# Mutating a nanobody against a Cohnella HPr protein

The target is an HPr family phosphocarrier protein from an unclassified Cohnella.

Target sequence: MQNQFVIQNLLGLHVRPAKAIVASASQFNCAIHLEKGGARFSAKSLIGVLSAGIKFGDTVTLIAEGEGEAEAMKTIGDLLASPIEENPAKKVQQP

Starting nanobody, numbered sequentially along the chain: QVQLQESGGGLVQAGGSLRLSCAASGNTSGINFNGWYRQAPGKEREFVAGIIKDIERYADSVKGRFTISRDNAKNTVYLQMNSLKPEDTAVYYCAAYVRNTNELYWGQGTQVTVSS

Backbone model:
């Protein structure tokens, strides 16, 4: 399955967001790739993601094929569309 | 669903100005990113300008000439294009992104033609 995302991290997919994407993608057994401008990069390769040169405002296609592809699409899509790279520390929600 | 409609395109002489508008309708409360993209004949669609909250970013080729702005009361995004060049000739698309649903919406496009 595939879907298109706009990169909203103000500094693009630099080392911090790239590491988060790779760590998340590596939890899935399916094949996961990013596509920009006809070029395809493995989302499980830090060097691959960094070399893609993905910047703020770029439209990127996420491709997930195989076991768990729907969950991978949602999880990694949320990271791609994140406007700010922050630590994953959770806050307790209070009603 | 979000629906986007561009307007303000046309034919202009080099050095001239145009102001594009992108009116959003439907369930617009979830939009967190607005942007302008363009596609010249035989080329891929490319990023022109984007805005999140009050933070603006521009492609290098248009920086200093184009200004993105947003009027939240009118649900409308603008692209002010000054000092236009023939290289700016393209179909201009507005885009809106809804983070909660990871949905990207596109307008139908408006033609901008810059003659020398």

Every structure and effect on binding here is a computed prediction, with nothing measured.

## Ile55 to Lys

In the binder's CDR2, Ile55 rests against the target's Leu10. What happens if it becomes Lys?

Result: The variant scores far below the starting design, which remains the template for further mutation. No reliable pose emerges. A charged side chain is probably a poor partner for leucine.

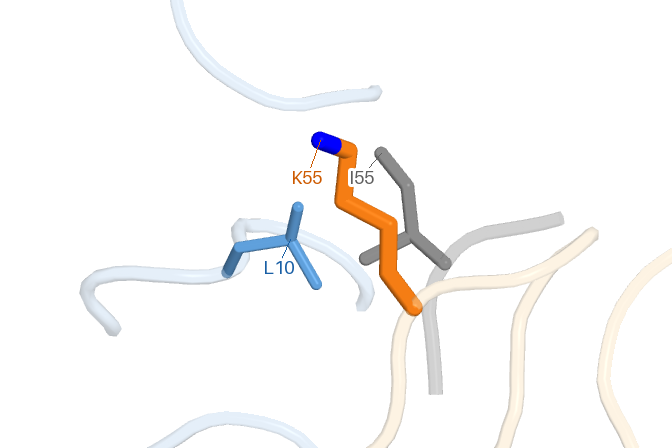
Ile55 to Lys beside Leu10, with the old side chain gray, the new one orange and target residues blue. Only one of the repeated predictions is pictured each time, with dashes for its possible hydrogen bonds; only those that persist from model to model count as bonds in the text.

## Gly50 to Leu, Arg99 to His, Asn102 to Asp

Gly50 in CDR2 grazes the target's Phe56. In CDR3, Arg99 lies along target residues Ala81 to Pro83 and hydrogen-bonds to Ala81's backbone, while Asn102 touches Phe5 and hydrogen-bonds to Asp78. How do Leu, His and Asp fare here?

Result: Together they score far below the template, with no dependable pose. Asp102 might repel the target's Asp78, but the three effects cannot be separated.

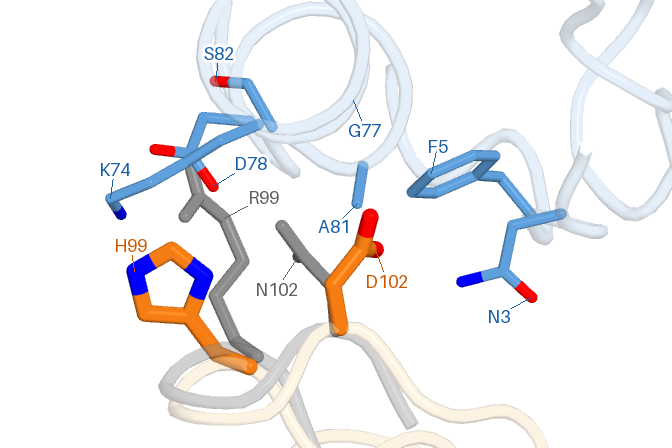
Asn102 to Asp and Arg99 to His, overlaid on the earlier pose near the target's Phe5, Asp78 and Ala81.

## Tyr97 to Phe

Tyr97 in CDR3 sits against the target's Phe5, Val6 and Ala81. What does removing its hydroxyl do?

Result: Phe scores above Tyr and enters the template. The ring keeps all three partners, and this nonpolar patch plausibly prefers it without a polar tip. Elsewhere, Asn102's backbone gains a hydrogen bond to the target's Asn3, and Trp106 gains one to Gln4, while Leu104 loses the target's Val6.

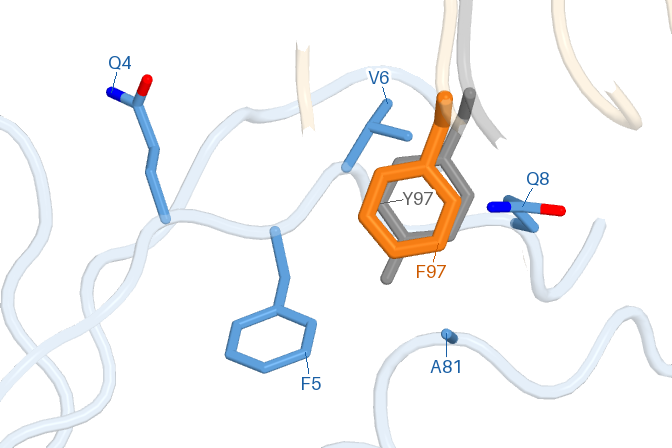
Tyr97 to Phe among the target's Phe5, Val6 and Ala81.

## Ile52 to Trp, Asn102 to Val, Leu104 to Phe

Ile52 in CDR2 contacts the target's Gln8 and Phe56. In CDR3, Asn102 meets Asn3, Phe5 and Asp78, and Leu104 meets Gln4. How do Trp, Val and Phe compare?

Result: The variant scores far below the template and cannot be placed confidently. Crowding by the new rings could contribute, as could Val's inability to hydrogen-bond to the target's Asp78.

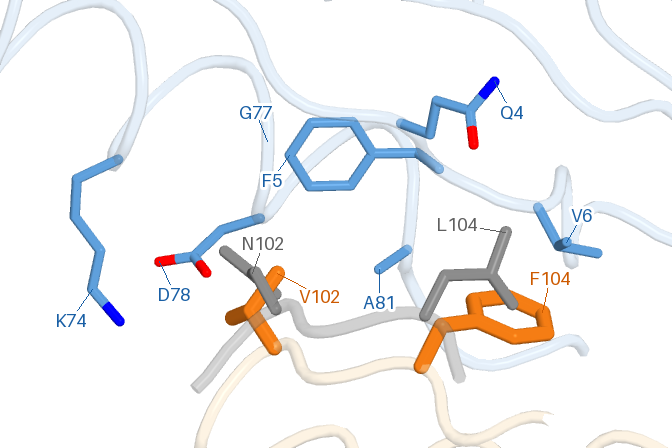
Asn102 to Val and Leu104 to Phe near the target's Gln4, Phe5, Val6 and Asp78.

## Gly30 to Asn, Asn32 to Ser, Lys53 to Arg

Asn32 in CDR1 hydrogen-bonds to the target's Gln8; Gly30 (CDR1) and Lys53 (CDR2) make no lasting contact. What follows from changing all three?

Result: This combination scores above the template and replaces it. Ser32 keeps the hydrogen bond, Asn30 and Arg53 still have no steady partner, and Leu104 regains the target's Val6. The contacts do not single out a cause.

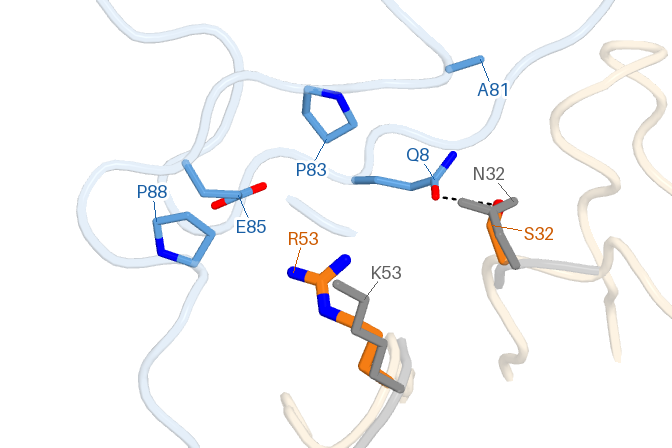
Asn32 to Ser and Lys53 to Arg, with the target's Gln8, Pro83 and Glu85.

## Ser32 to Ala

Ser32 now supplies that hydrogen bond to the target's Gln8. How does Ala compare?

Result: Ala scores below Ser, so Ser stays. Ala only brushes Gln8, suggesting that the hydroxyl's bond is useful. A hydrogen bond regained between Arg99 and the target's Ala81 backbone does not compensate.

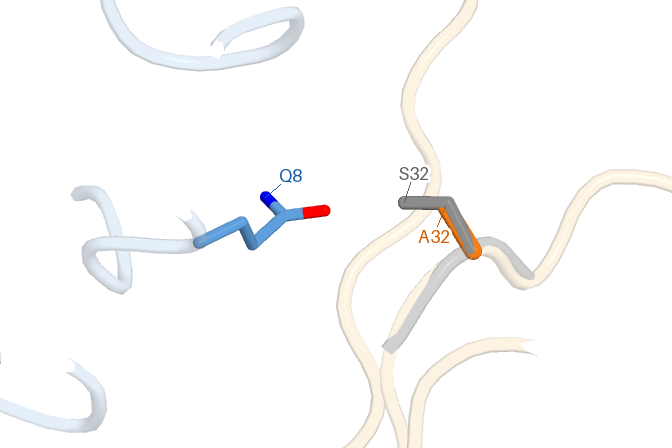
Ser32 to Ala beside the target's Gln8.

## Ile52 to Val, Asp54 to Gly, Glu103 to Gln

Ile52 leans on the target's Gln8 and Phe56, whereas Asp54 (CDR2) and Glu103 (CDR3) have no steady partner. What comes of trimming Ile52 and removing two negative charges?

Result: The variant scores above the template, and all three mutations are carried forward. Val52 keeps both contacts, Gly54 makes none, and Gln103 grazes the target's Asn3. Charge or loop flexibility may matter, but the contacts explain little.

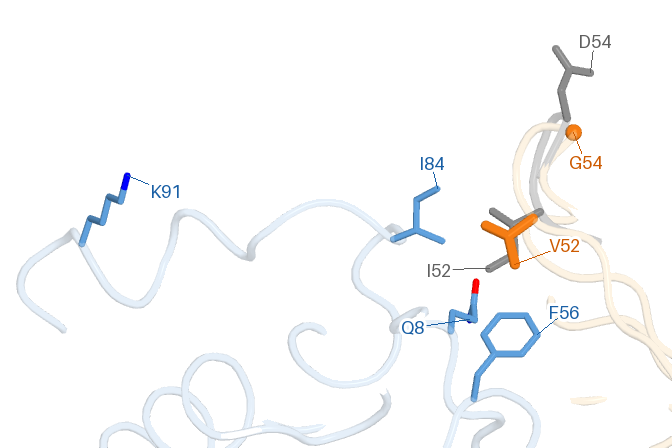
Ile52 to Val and Asp54 to Gly, with the target's Gln8 and Phe56.

## Leu104 to Ile

Leu104 lies against Gln4 and Val6 on a target strand. What does its isomer do there?

Result: Ile scores below Leu and is dropped. Its partners are the same, so the contacts give no explanation; branching nearer the backbone may fit less comfortably.

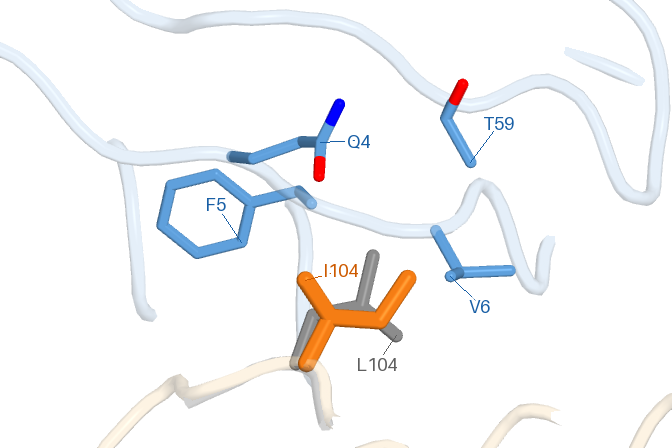
Leu104 to Ile beside the target's Gln4 and Val6.

## Phe97 to Tyr

Phe97 contacts the target's Phe5, Val6 and Ala81. What does restoring the hydroxyl do in the current template?

Result: Tyr scores far below Phe, which stays. The same three contacts remain. As in the earlier comparison, a hydroxyl seems costly against this nonpolar patch.

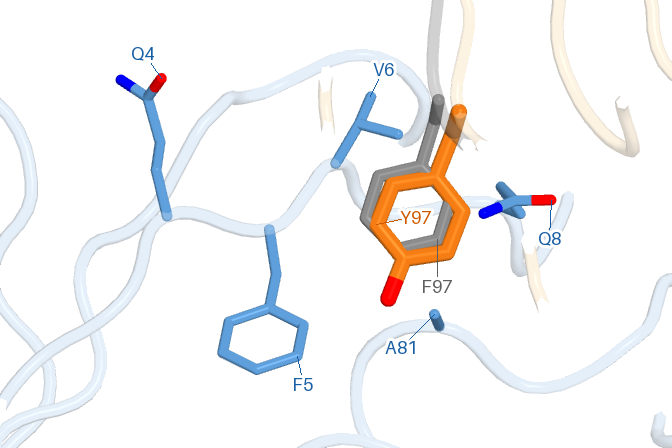
Phe97 to Tyr among the target's Phe5, Val6 and Ala81.

## Phe97 to His

How does His, a smaller ring containing nitrogen, compare with Phe97 against those same target residues?

Result: It scores below the template. His keeps the target's Val6 and Ala81 and hydrogen-bonds to Gln8, but loses Phe5. The new bond apparently does not repay the lost nonpolar packing.

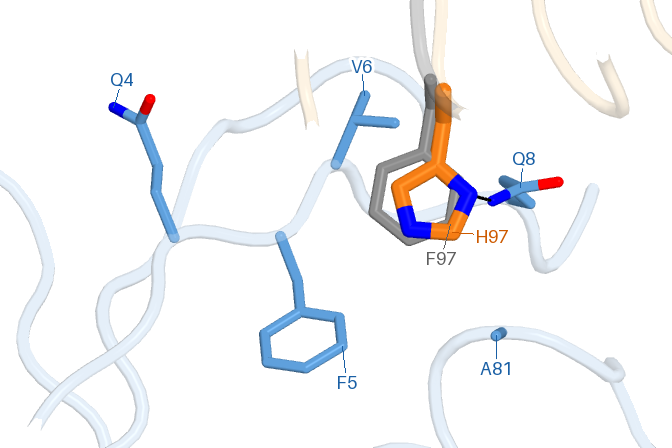
Phe97 to His, with the target's Phe5, Val6, Gln8 and Ala81.

## Phe33 to Val

Phe33 in CDR1 spans the target's Val6, Gln8 and Phe56. What happens with the shorter Val?

Result: The variant scores far below the template. Val reaches only Gln8. Ser32 also loses its hydrogen bond, framework Tyr37 its packing against the target's Gly57, and Phe97 its contact with Val6. The ring thus seems to support neighbouring contacts as well as its own.

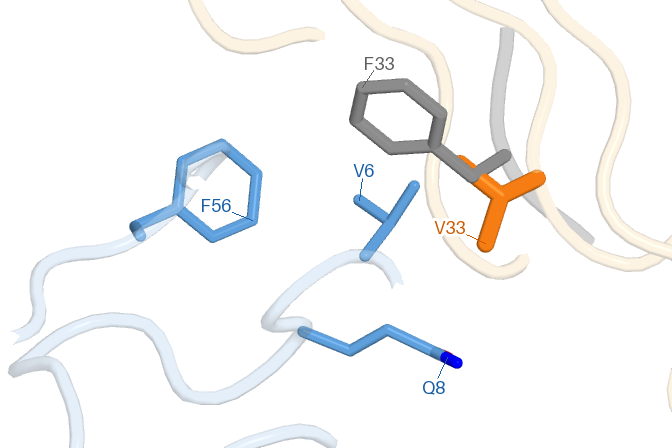
Phe33 to Val, facing the target's Val6, Gln8 and Phe56.

## Val52 to Glu, Asn102 to Met, Leu104 to Phe

Val52 touches the target's Gln8 and Phe56; Asn102 meets Asn3, Phe5 and Asp78; Leu104 covers Gln4 and Val6. Where do Glu, Met and Phe leave the design?

Result: It scores far below the template, without a trustworthy pose. A charge beside the target's Phe56, a lost bond to Asp78 and extra bulk are all possible causes.

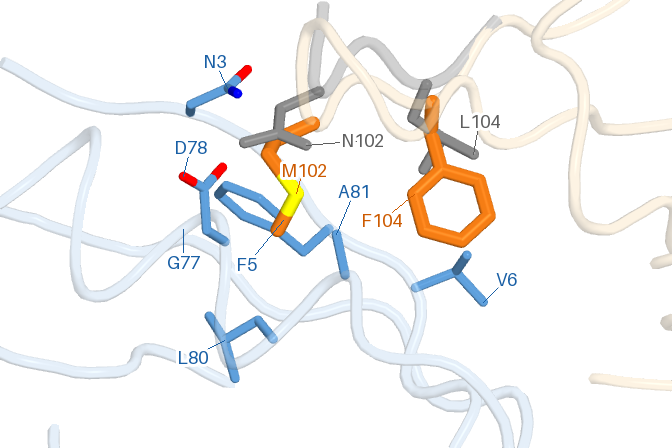
Asn102 to Met and Leu104 to Phe, overlaid on the earlier pose near the target's Phe5, Val6 and Asp78.

## Arg57 to Met

The binder's Arg57, in CDR2, lies against the target's Leu10 and Phe56. How does uncharged Met compare?

Result: Met scores far below Arg. The pose shifts, Met57 finds no steady contact, and Val52 loses the target's Gln8. Arginine's reach and flat, charged tip may suit Phe56's ring in a way that Met cannot copy.

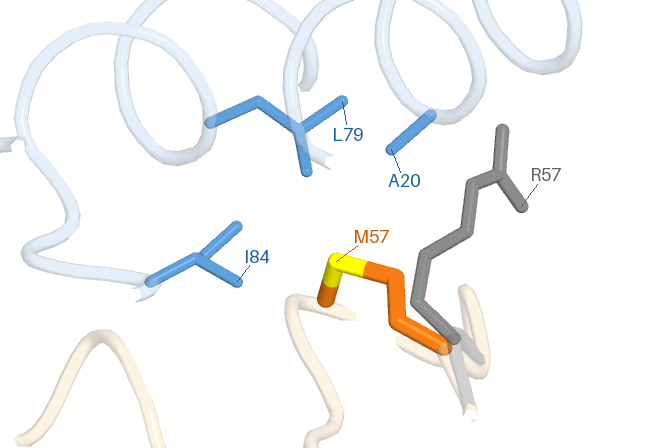
Arg57 to Met, with the old binder overlaid on the new pose and the target's Ala20, Leu79 and Ile84 drawn.

## Phe33 to Trp, Ile55 to Leu, Leu104 to Lys

Phe33 contacts the target's Val6, Gln8 and Phe56, Ile55 contacts Leu10, and Leu104 contacts Gln4 and Val6. What do a larger ring, an isomer and a new charge do together?

Result: They score far below the template, and no convincing pose appears. Trp may be too bulky, or Lys too polar for the target's Val6, but neither is tested alone.

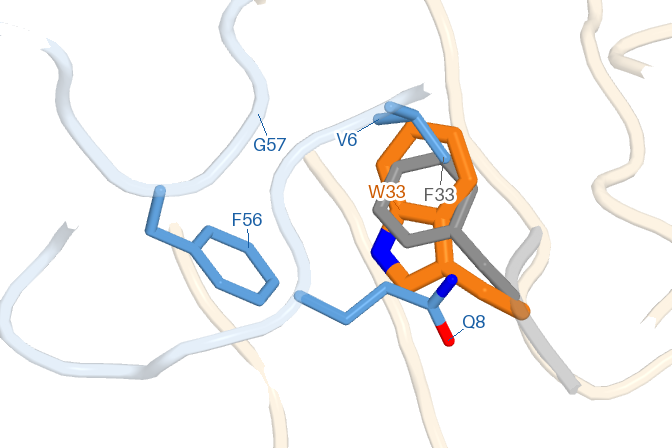
Phe33 to Trp, overlaid on the earlier pose near the target's Val6, Gln8 and Phe56.

## Ser32 to Lys, Arg99 to Ser, Asn102 to Ser

Ser32 hydrogen-bonds to the target's Gln8, Arg99 now only skims Ala81, and Asn102 engages Asn3, Phe5 and Asp78. How does this reshuffling of polar side chains fare?

Result: The variant scores far below the template. Ser99 hydrogen-bonds to the target's Ala81 backbone, but Lys32 merely grazes Gln8, and Ser102 keeps Asn3 and Phe5 while losing Asp78. Val52 also loses Gln8, Leu104 loses Val6, and Trp106 its bond to Gln4. These losses together probably outweigh the gain.

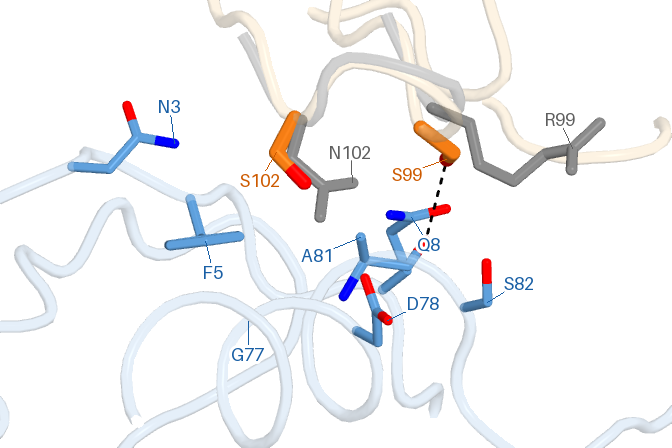
Asn102 to Ser and Arg99 to Ser near the target's Phe5, Asp78 and Ala81.

## Phe33 to Tyr

Phe33 bridges the target's Val6, Gln8 and Phe56. What does adding a hydroxyl to this ring do?

Result: Tyr scores about level with Phe, and the template is unchanged. It keeps all three partners, although Val52 loses the target's Gln8. This site appears to have room for a hydroxyl.

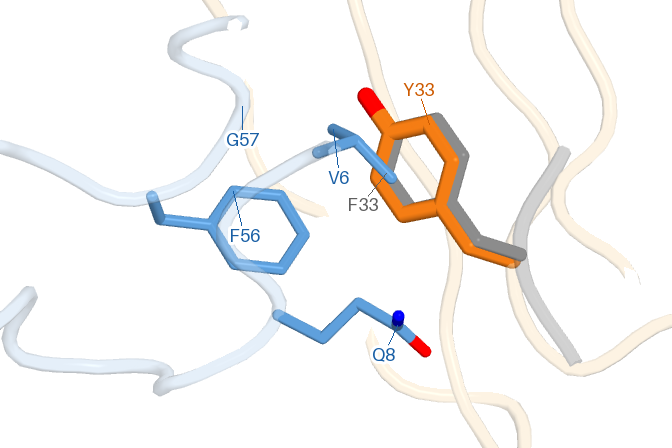
Phe33 to Tyr, facing the target's Val6, Gln8 and Phe56.

## What this target wants from a binder

The best design carries Gly30 to Asn, Asn32 to Ser, Ile52 to Val, Lys53 to Arg, Asp54 to Gly, Tyr97 to Phe and Glu103 to Gln. It scores far above the start, with a confidently predicted interface.

Final sequence: QVQLQESGGGLVQAGGSLRLSCAASGNTSNISFNGWYRQAPGKEREFVAGIVRGIERYADSVKGRFTISRDNAKNTVYLQMNSLKPEDTAVYYCAAFVRNTNQLYWGQGTQVTVSS

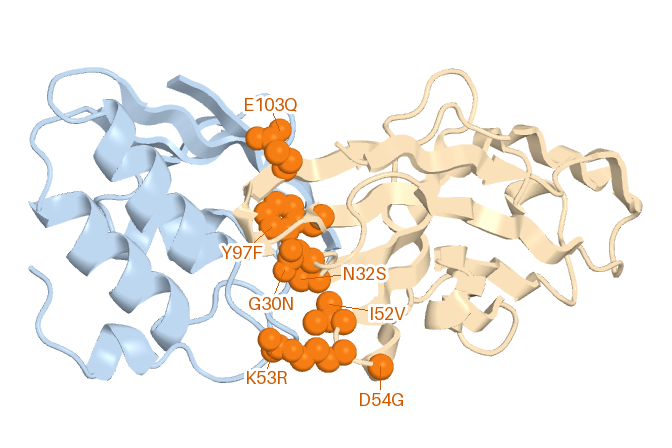
The final complex, with the target pale blue, the binder pale orange and side chains that differ from the start as orange spheres.

The predictions favor two aromatic anchors: Phe at binder position 97, against the target's Phe5, Val6 and Ala81, and Phe or Tyr at 33, across Val6, Gln8 and Phe56. Around them they favor Ile55 on the target's Leu10, Arg57 on Leu10 and Phe56, and Leu104 on Gln4 and Val6, with a small hydrogen-bonding residue such as Ser32 facing Gln8.

The binder's Val52 against Phe56 and Asn102 bonded to Asp78 look worth keeping, though these positions change only alongside others. Its framework residues Tyr37, Phe47 and Trp106 complete the interface and are never varied.

The predictions argue against polar rings at binder position 97, a short side chain at 33, Lys at 55, Met at 57, Ala at 32 and Ile at 104.